# Designing an antibody Fv against YodB

The target is YodB, a bacterial transcriptional regulator of the helix-turn-helix type. The site is a mostly helical surface that mixes hydrophobic, polar and charged side chains.

Target sequence: MALFDLLGRTWAMGVVWQLQNGPYTFRELQEKCESISPTILNNRIKDLRKADIAERTIHGYQLTKRGHQLIELIRPFGEWSIEWAKEMFNYEEDYSK

Starting Fv: VH: QVQLVQSGAEVKKPGSSVKVSCKASGYTAIPSTVSWVRQAPGQGLEWIGGILIIFDSVNYNAKFQGRVTITVDKSTTTAYMELSSLRSEDTAVYFCARLQLAEDKNLKEVWGQGTTVTVSS VL: DIQMTQSPSSLSASVGDRVTITCKASQSVSYGLAWYQQKPGKAPKFLIYATSYLGSGVPDRFSGSGSGTDFTLTISSLQPEDFATYFCQQRYNSPYTFGQGTKLEIK

Modelled complex:
């Protein structure tokens, strides 16, 4: 349940998805997550580290064991949930128009 | 402690359809994907497709696209796989599988017992 | 589709031996590689996910390594219950294809 709140944040799933190919430095990860602002990326990395989904190494950021478990549990859901999470936090509400 | 119980063996004629059920029992688990895998006699494993239960989102191996339909009845926690236009090469044991996080905080993939489908004239 | 090729196709070994089985992908699957054990007449048993993490209840004599296209399953000291057929599966891109299997027989 708290996991859905975390993954629904702007770019959260995108960062998780890219980190499965890690380790990546901050700059490399920003490149892989095209158009992500440095502020958003930094906040998502903090969130993911706090949740023990991502970790910092001497070679950059990568998934923890918990992060790899998450990817395996949601892989068929992956691309869809990345786009949904982006829209959940950045999207202007349709019905308010 | 979760078990997946599949429907019984079937003998089918070419051109017909088969629908295999897979019911989760004895359990509470994190919602996940149900996968379908088959194994022809003396052969390896072949992934057929899967369904993401929450969204009824299906993903099929293109080899079976057009002949396979995967569904779930959420009220009975039962998944179904239907394969149509059966051929002799569809003779196999059909398995369902479900990935979950176990109590020891490691992943576990629970498999049904298998359903033998025999296609013969 | 990503093809998964296992080596060897079969091998004979004795209780106590160290055994390695390899799996090669036709293109990178990152760390998205699982290993399964299957005995005749039974469903596959989940051994390893994400290249190197043991499934629930799997003995630590099993280990996995690799990344990208080349992967290895190692059994450090064979037990009588380890004689079975072993499969790798890539879980990175659909369709999630399996290797052809490696049959491990008692010598």
């Amino acid at each position: 349940m708290a996991l859905f709140d975390l993954l629904g944040r702007t770019w959260a799933m995108g960062v998780v998805w890219q980190l499965q190919n890690g380790p990546y430095t901050f700059r490399e990860l920003q490149e892989k997550c095209e158009s992500i602002s440095p502020t958003i990326l930094n906040n998502r990395i903090k969130d993911l580290r706090k949740a023990d989904i991502a970790e910092r190494t001497i070679h950059g950021y990568q998934l923890t064991k918990r992060g790899h478990q998450l990817i395996e549990l949601i892989r068929p859901f992956g691309e869809w949930s990345i786009e949904w999470a982006k829209e959940m936090f950045n999207y202007e509400e349709d019905y308010s128009k | 402690q979760v078990q997946l119980v599949q429907s019984g063996a079937e003998v089918k004629k070419p051109g017909s359809s088969v629908k295999v059920s897979c019911k989760a029992s004895g359990y509470t688990a994190i919602p996940s994907t149900v996968s379908w895998v088959r194994q022809a006699p003396g052969q390896g494993l072949e992934w057929i497709g899967g369904i993401l239960i929450i969204f009824d989102s299906v993903n099929y191996n293109a080899k079976f696209q057009g002949r396979v339909t995967i569904t779930v009845d959420k009220s009975t926690t039962t998944a179904y796989m239907e394969l149509s236009s059966l051929r002799s090469e569809d003779t196999a044991v059909y398995f369902c599988a479900r990935l979950q996080l176990a109590e020891d905080k490691n992943l576990k993939e629970v498999w049904g017992q298998g359903t033998t489908v025999t296609v013969s004239s | 589709d990503i093809q998964m090729t296992q080596s060897p196709s079969s091998l004979s070994a004795s209780v106590g031996d160290r055994v390695t089985i390899t799996c090669k992908a036709s293109q990178s699957v990152s760390y998205g590689l699982a290993w399964y054990q299957q005995k005749p007449g039974k469903a596959p048993k989940f051994l390893i996910y994400a290249t190197s993490y043991l499934g629930s209840g799997v003995p630590d004599r099993f280990s996995g390594s690799g990344s990208g296209t080349d992967f290895t399953l190692t059994i450090s000291s064979l037990q009588p219950e380890d004689f079975a057929t072993y499969f790798c599966q890539q879980r990175y891109n659909s369709p999630y294809t399996f290797g052809q299997g490696t049959k491990l027989e008692i010598k």

The Fv sits along the target's K65 to W80 stretch and also reaches Q20 and N21. Binder residues are marked HC (heavy chain) or LC (light chain), and unmarked residues belong to the target. Numbering runs sequentially along each chain and follows no antibody scheme. Every structure and outcome here comes from computation rather than measurement. Each step makes one change to the current lead, the best design up to that point.

## Step 1: HC T28V

HC T28, in CDR-H1, has no lasting contact with the target. Would a valine here help or hurt the interaction?

Result: Help, according to the prediction, so HC T28V joins the current lead. Valine makes no lasting contact either. Elsewhere, HC L52 now meets I74, HC S57 meets F77 and LC Y92 meets Q20, while HC N106 loses its hydrogen bond to K65. The benefit is probably indirect, perhaps arising from how the loop settles.

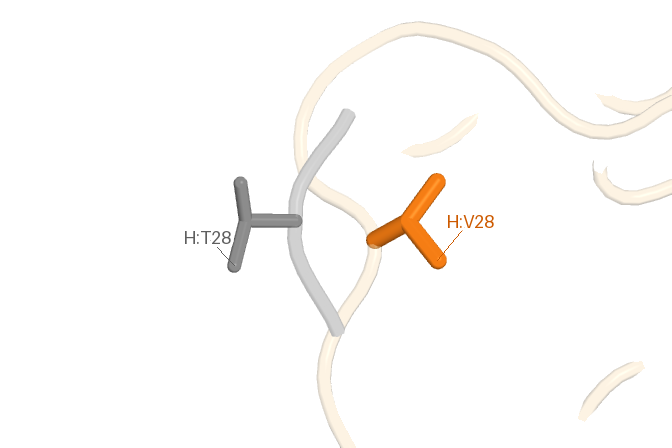
HC T28V, with the old side chain in gray and the new one in orange; target residues, blue in these close-ups, are too distant to appear here. Here and below, any dashes link polar atoms that lie close in one sampled model; a bond that most other predictions lack is treated as absent in the text.

## Step 2: LC T51A

LC T51, in CDR-L2, does not consistently touch the target. What does trimming it to alanine do to affinity?

Result: It leaves predicted affinity about where it is, and the current lead keeps threonine. Alanine does not engage the target either. LC Y31 gains contact with H68 while HC K105 loses its backbone hydrogen bond to Q69, shifts that may offset each other.

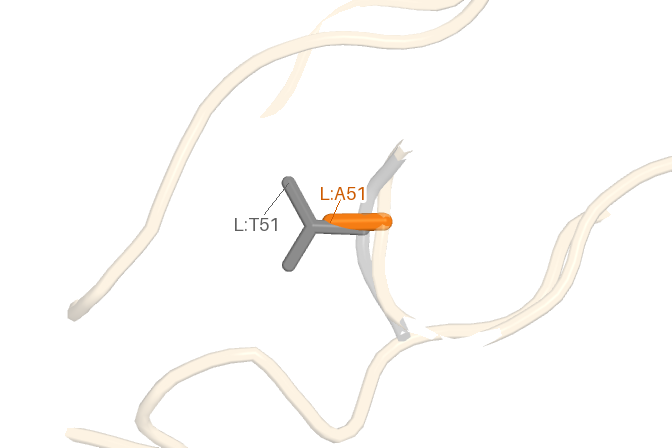
LC T51A, with no target residue near enough to show.

## Step 3: LC Y96R

LC Y96, in CDR-L3, lies against R75 and E79 and hydrogen-bonds to E79. Should LC Y96R be considered a gain-of-binding variant?

Result: No, it is predicted to be neutral, and tyrosine stays. Arginine still touches R75 and forms a salt bridge with E79, but HC N59 loses its hydrogen bond to E79 and HC L52 leaves I74. The charge pair may simply replace interactions of similar worth.

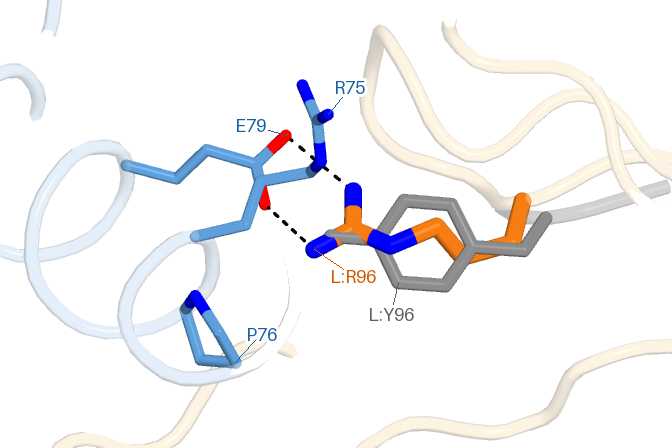
LC Y96R beside target residues R75, P76 and E79.

## Step 4: LC R91Q

LC R91, in CDR-L3, forms a salt bridge with E72 and a backbone hydrogen bond with R75. Hypothetically, would glutamine make this Fv worse at binding or better?

Result: Far worse, by prediction, so the current lead keeps arginine. The variant cannot be placed reliably on the target, which leaves its contacts unknown. Glutamine is shorter and uncharged, so the result suggests that the salt bridge with E72 anchors the complex.

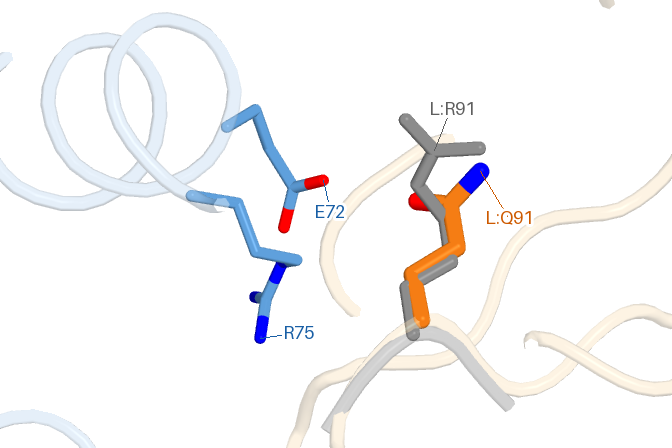
LC R91Q with target residues E72 and R75.

## Step 5: HC K105L

HC K105, in CDR-H3, makes a backbone hydrogen bond with Q69. Does leucine here improve binding, or is it a liability?

Result: It is a predicted liability and is not kept. The backbone bond survives, but the Fv shifts on the target, parting HC L52 from I74 and HC S57 from F77. A hydrophobic side chain may favor a different loop arrangement from the one a polar side chain supports.

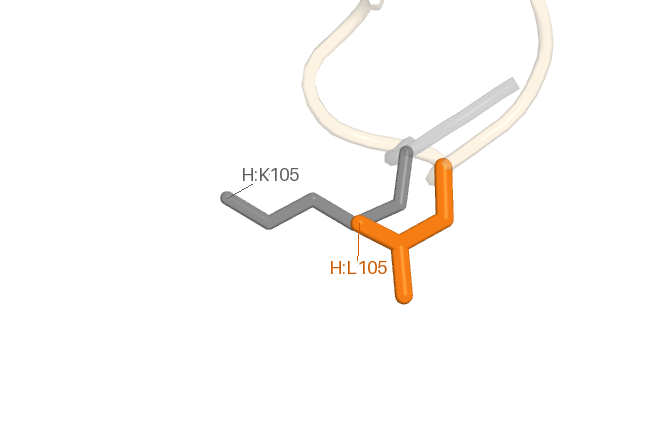
HC K105L, with no target residue within drawing range.

## Step 6: HC S57M

HC S57, in CDR-H2, rests against F77. Is the HC S57M variant going to bind the target worse?

Result: No, it is expected to bind about equally, and the current lead stands. Methionine reaches W80 as well as F77, while HC L52 loses I74 and HC L107 loses Q69. Those losses, or the cost of ordering a flexible side chain, may cancel the added hydrophobic contact.

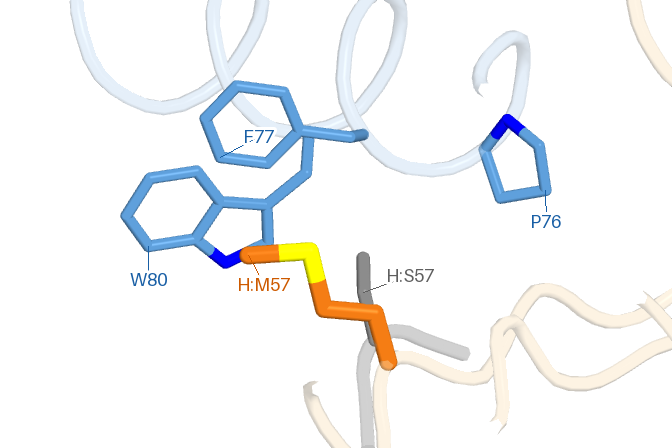
HC S57M near target residues P76, F77 and W80.

## Step 7: HC K105H

HC K105 still meets the target through its backbone hydrogen bond with Q69. Would histidine help or hurt the interaction?

Result: Neither, really, in the prediction, so lysine remains. Histidine keeps the backbone bond, and the other contacts hold. Set beside the leucine result, this suggests that polarity matters more here than lysine's particular shape.

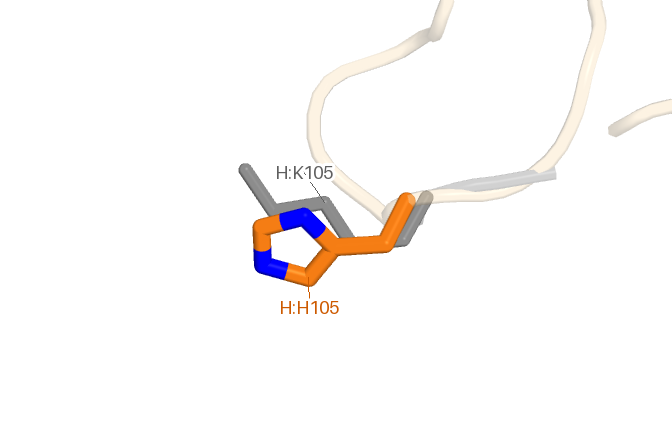
HC K105H, with no target residue close enough to appear.

## Step 8: HC P31L

HC P31, in CDR-H1, only grazes L73. What does replacing it with leucine do to affinity?

Result: It raises predicted affinity, and the current lead becomes HC T28V/P31L. Leucine packs against L73, and HC L101 gains contact with Q69. The design improves even though HC L52 leaves I74, LC Y96 leaves R75 and HC N59 loses its hydrogen bond to E79. The longer nonpolar side chain probably covers a hydrophobic surface that proline can hardly reach.

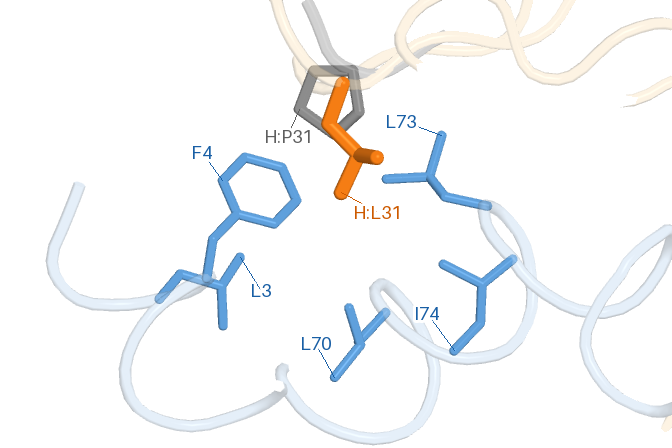
HC P31L among target residues L3, F4, L70, L73 and I74.

## Step 9: HC L99Y

HC L99, in CDR-H3, sits against E72 and L73. Should HC L99Y count as a gain-of-binding variant?

Result: No, it is predicted to lose binding, and leucine stays. Tyrosine touches E72 and hydrogen-bonds to it, but both this position and HC T33 lose contact with L73. New hydrogen bonds from LC S94 and LC Y96 to E79 do not rescue the design. Covering L73 appears to be worth more than these polar additions.

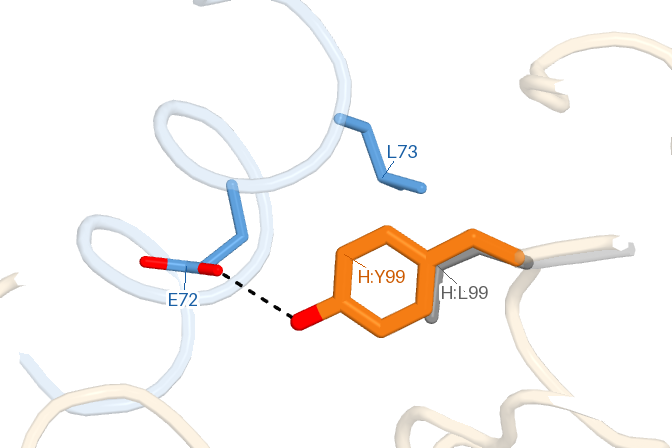
HC L99Y next to target residues E72 and L73.

## Step 10: HC S57I

HC S57, in CDR-H2, still contacts F77. Hypothetically, would isoleucine make the Fv worse at binding or better?

Result: Better, as computed, making HC T28V/P31L/S57I the current lead. Isoleucine fits against P76, F77 and W80. HC L31 also reaches I74, HC L52 reaches P76, and HC N59 trades contact with P76 for a hydrogen bond to E79, although HC T33 leaves L73. Since methionine is neutral here, hydrophobicity alone seems insufficient, and isoleucine's compact, branched shape may suit the patch better. The comparison is imperfect, because the methionine variant lacks HC P31L.

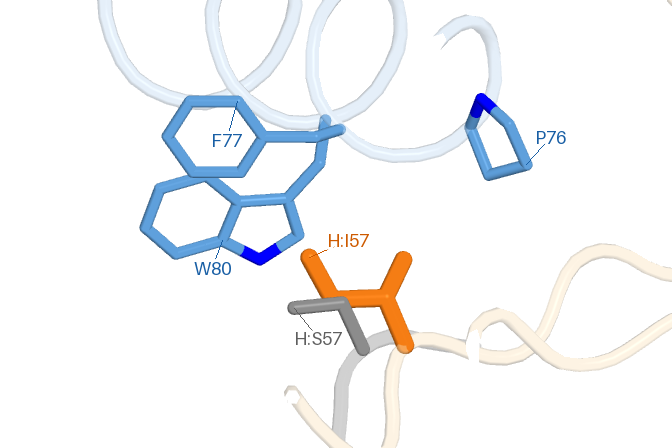
HC S57I near target residues P76, F77 and W80.

## Step 11: LC S30G

LC S30, in CDR-L1, hydrogen-bonds to N21 and to the backbone of Q20. Does glycine improve binding, or is it a liability?

Result: Neither; the predicted effect is neutral, and serine is retained. Glycine loses those bonds and only brushes Q20 and N21. Hydrogen bonds at the edge of an interface often add little because water can replace them, which may be the case here.

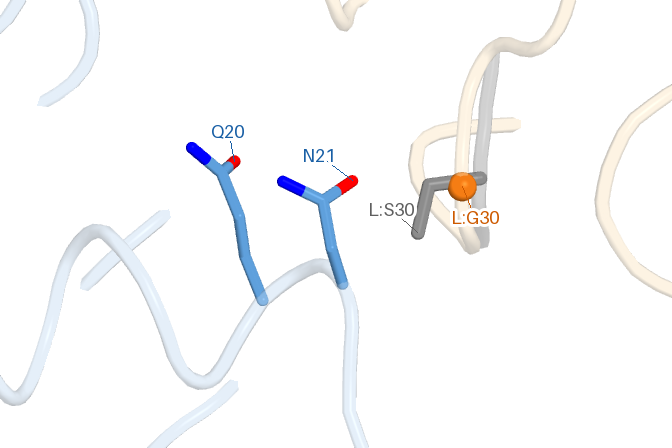
LC S30G with target residues Q20 and N21.

## Step 12: LC Y53Q

LC Y53, in CDR-L2, leans on K65 and H68. Is the LC Y53Q variant going to bind worse?

Result: Yes, modelled binding is worse, so the current lead keeps tyrosine. Glutamine touches K65 but not H68, and a new backbone hydrogen bond between LC Y92 and R75 does not make up the difference. The aromatic ring likely offers H68 a broad surface that glutamine cannot.

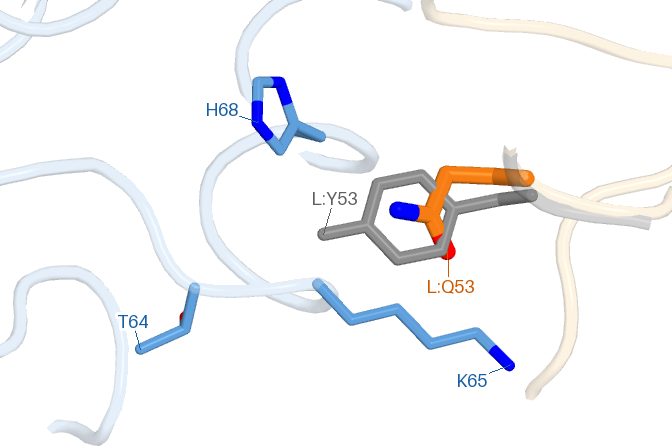
LC Y53Q beside target residues T64, K65 and H68.

## Step 13: LC S94K

LC S94, in CDR-L3, makes both backbone and side-chain hydrogen bonds with E79. Would lysine help or hurt the interaction?

Result: Neither, as predicted, and the change is not carried forward. Lysine keeps the backbone bond and lies against E79 without forming a salt bridge, while HC N59 regains contact with P76. Placing an opposite charge near E79 seems to bring little by itself.

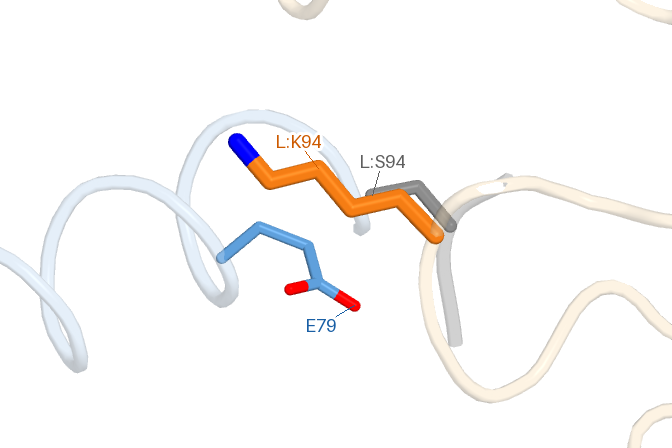
LC S94K next to target residue E79.

## Step 14: HC L107W

HC L107, in CDR-H3, nestles against E72 and L73. What does tryptophan here do to affinity?

Result: It greatly reduces predicted affinity, so leucine stays. Tryptophan touches Q69 as well as E72 and L73, but HC L31 loses I74, and both HC L52 and HC F55 lose F77. The bulky ring probably acts as a wedge, lifting the other heavy-chain loops from their hydrophobic contacts.

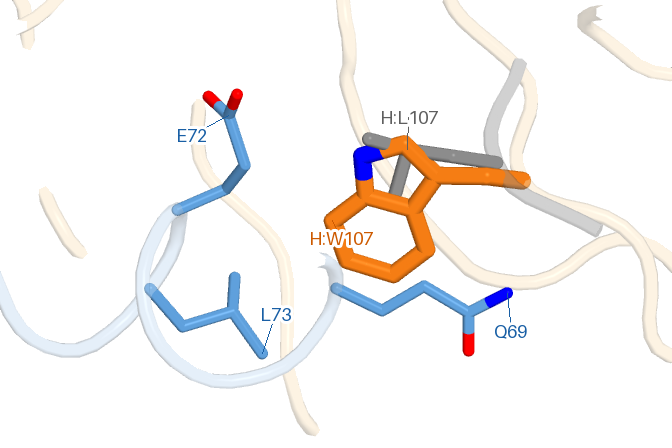
HC L107W with target residues Q69, E72 and L73.

## Step 15: LC Y53A

LC Y53 contacts K65 and H68 in the current lead. Should cutting it back to alanine be considered a gain-of-binding change?

Result: No, it loses binding in the prediction and is set aside. Alanine keeps K65 but loses H68. Farther away, HC L31 parts from I74, HC F55 from F4 and LC Y92 from Q20. Alanine and glutamine both give up H68, which supports the inference that the ring's contact with it matters.

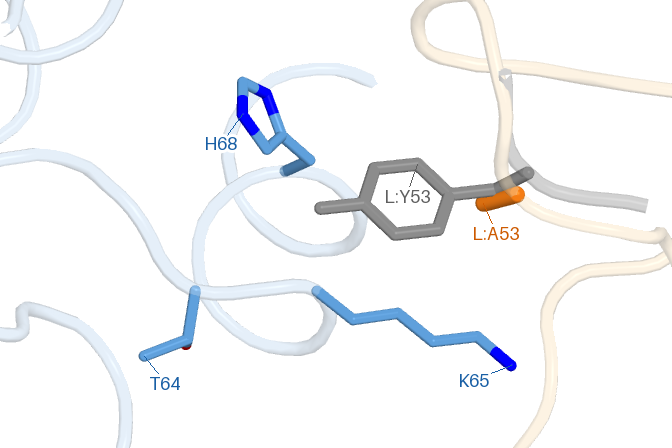
LC Y53A beside target residues T64, K65 and H68.

## Step 16: LC A50D

LC A50, in CDR-L2, is tucked against H68. Hypothetically, would aspartate make binding worse or better?

Result: Worse, as modelled, and the current lead keeps alanine. Aspartate touches H68 and hydrogen-bonds to it, but also presses its negative charge close to E72. Repulsion between the acidic groups likely outweighs the new bond.

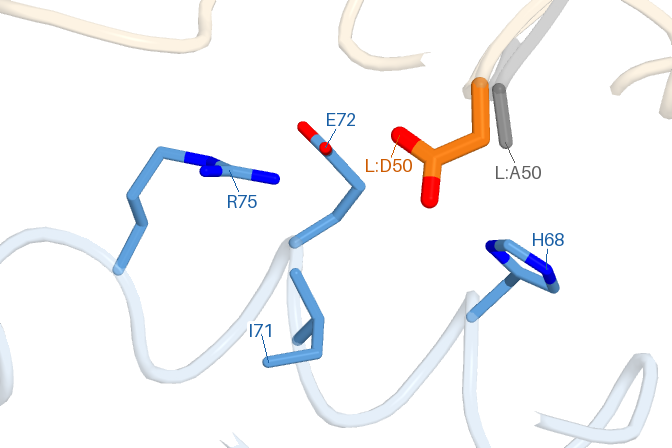
LC A50D among target residues H68, I71, E72 and R75.

## The best design: HC T28V/P31L/S57I

The best design of the series carries HC T28V/P31L/S57I with an unchanged light chain. Its predicted binding is far better than that of the starting Fv, although confidence in the modelled interface is only moderate.

Final Fv: VH: QVQLVQSGAEVKKPGSSVKVSCKASGYVAILSTVSWVRQAPGQGLEWIGGILIIFDIVNYNAKFQGRVTITVDKSTTTAYMELSSLRSEDTAVYFCARLQLAEDKNLKEVWGQGTTVTVSS VL: DIQMTQSPSSLSASVGDRVTITCKASQSVSYGLAWYQQKPGKAPKFLIYATSYLGSGVPDRFSGSGSGTDFTLTISSLQPEDFATYFCQQRYNSPYTFGQGTKLEIK

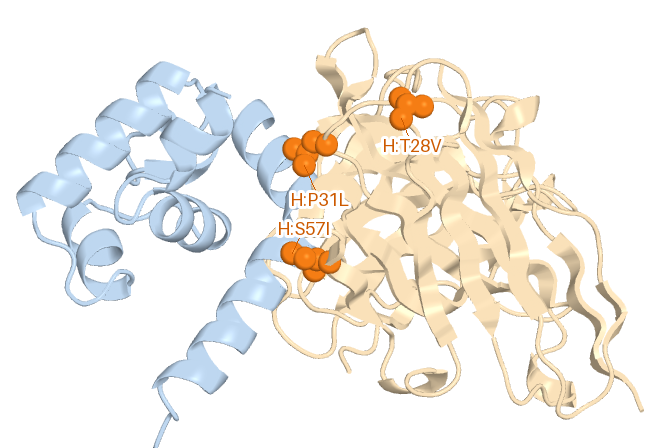
The whole final complex, with YodB in pale blue, the Fv in pale orange and the side chains of HC T28V/P31L/S57I as orange spheres.

## What does YodB want from a binder?

The predictions favor well-fitted nonpolar side chains over the target's hydrophobic surface. Leucine at HC 31 covers L73 and I74, and isoleucine at HC 57 covers P76, F77 and W80, alongside HC L52 and HC F55. Leucine also suits HC 99 and HC 107, against E72 and L73. Valine at HC 28 appears to help indirectly.

On the light chain, they favor arginine at LC 91 to pair with E72, an aromatic ring at LC 53 against K65 and H68, and a small, uncharged residue at LC 50. LC 30, LC 94 and LC 96 each tolerate the one replacement tried, with no gain from extra positive charge near E79.

The predictions argue most strongly against replacing LC R91 with a neutral residue such as glutamine or crowding HC 107 with tryptophan. They also disfavor tyrosine at HC 99, loss of the LC 53 ring, an acid beside E72, and leucine in place of a polar residue at HC 105. A new contact seems worthwhile only when the packing and charge pairing around it remain largely intact.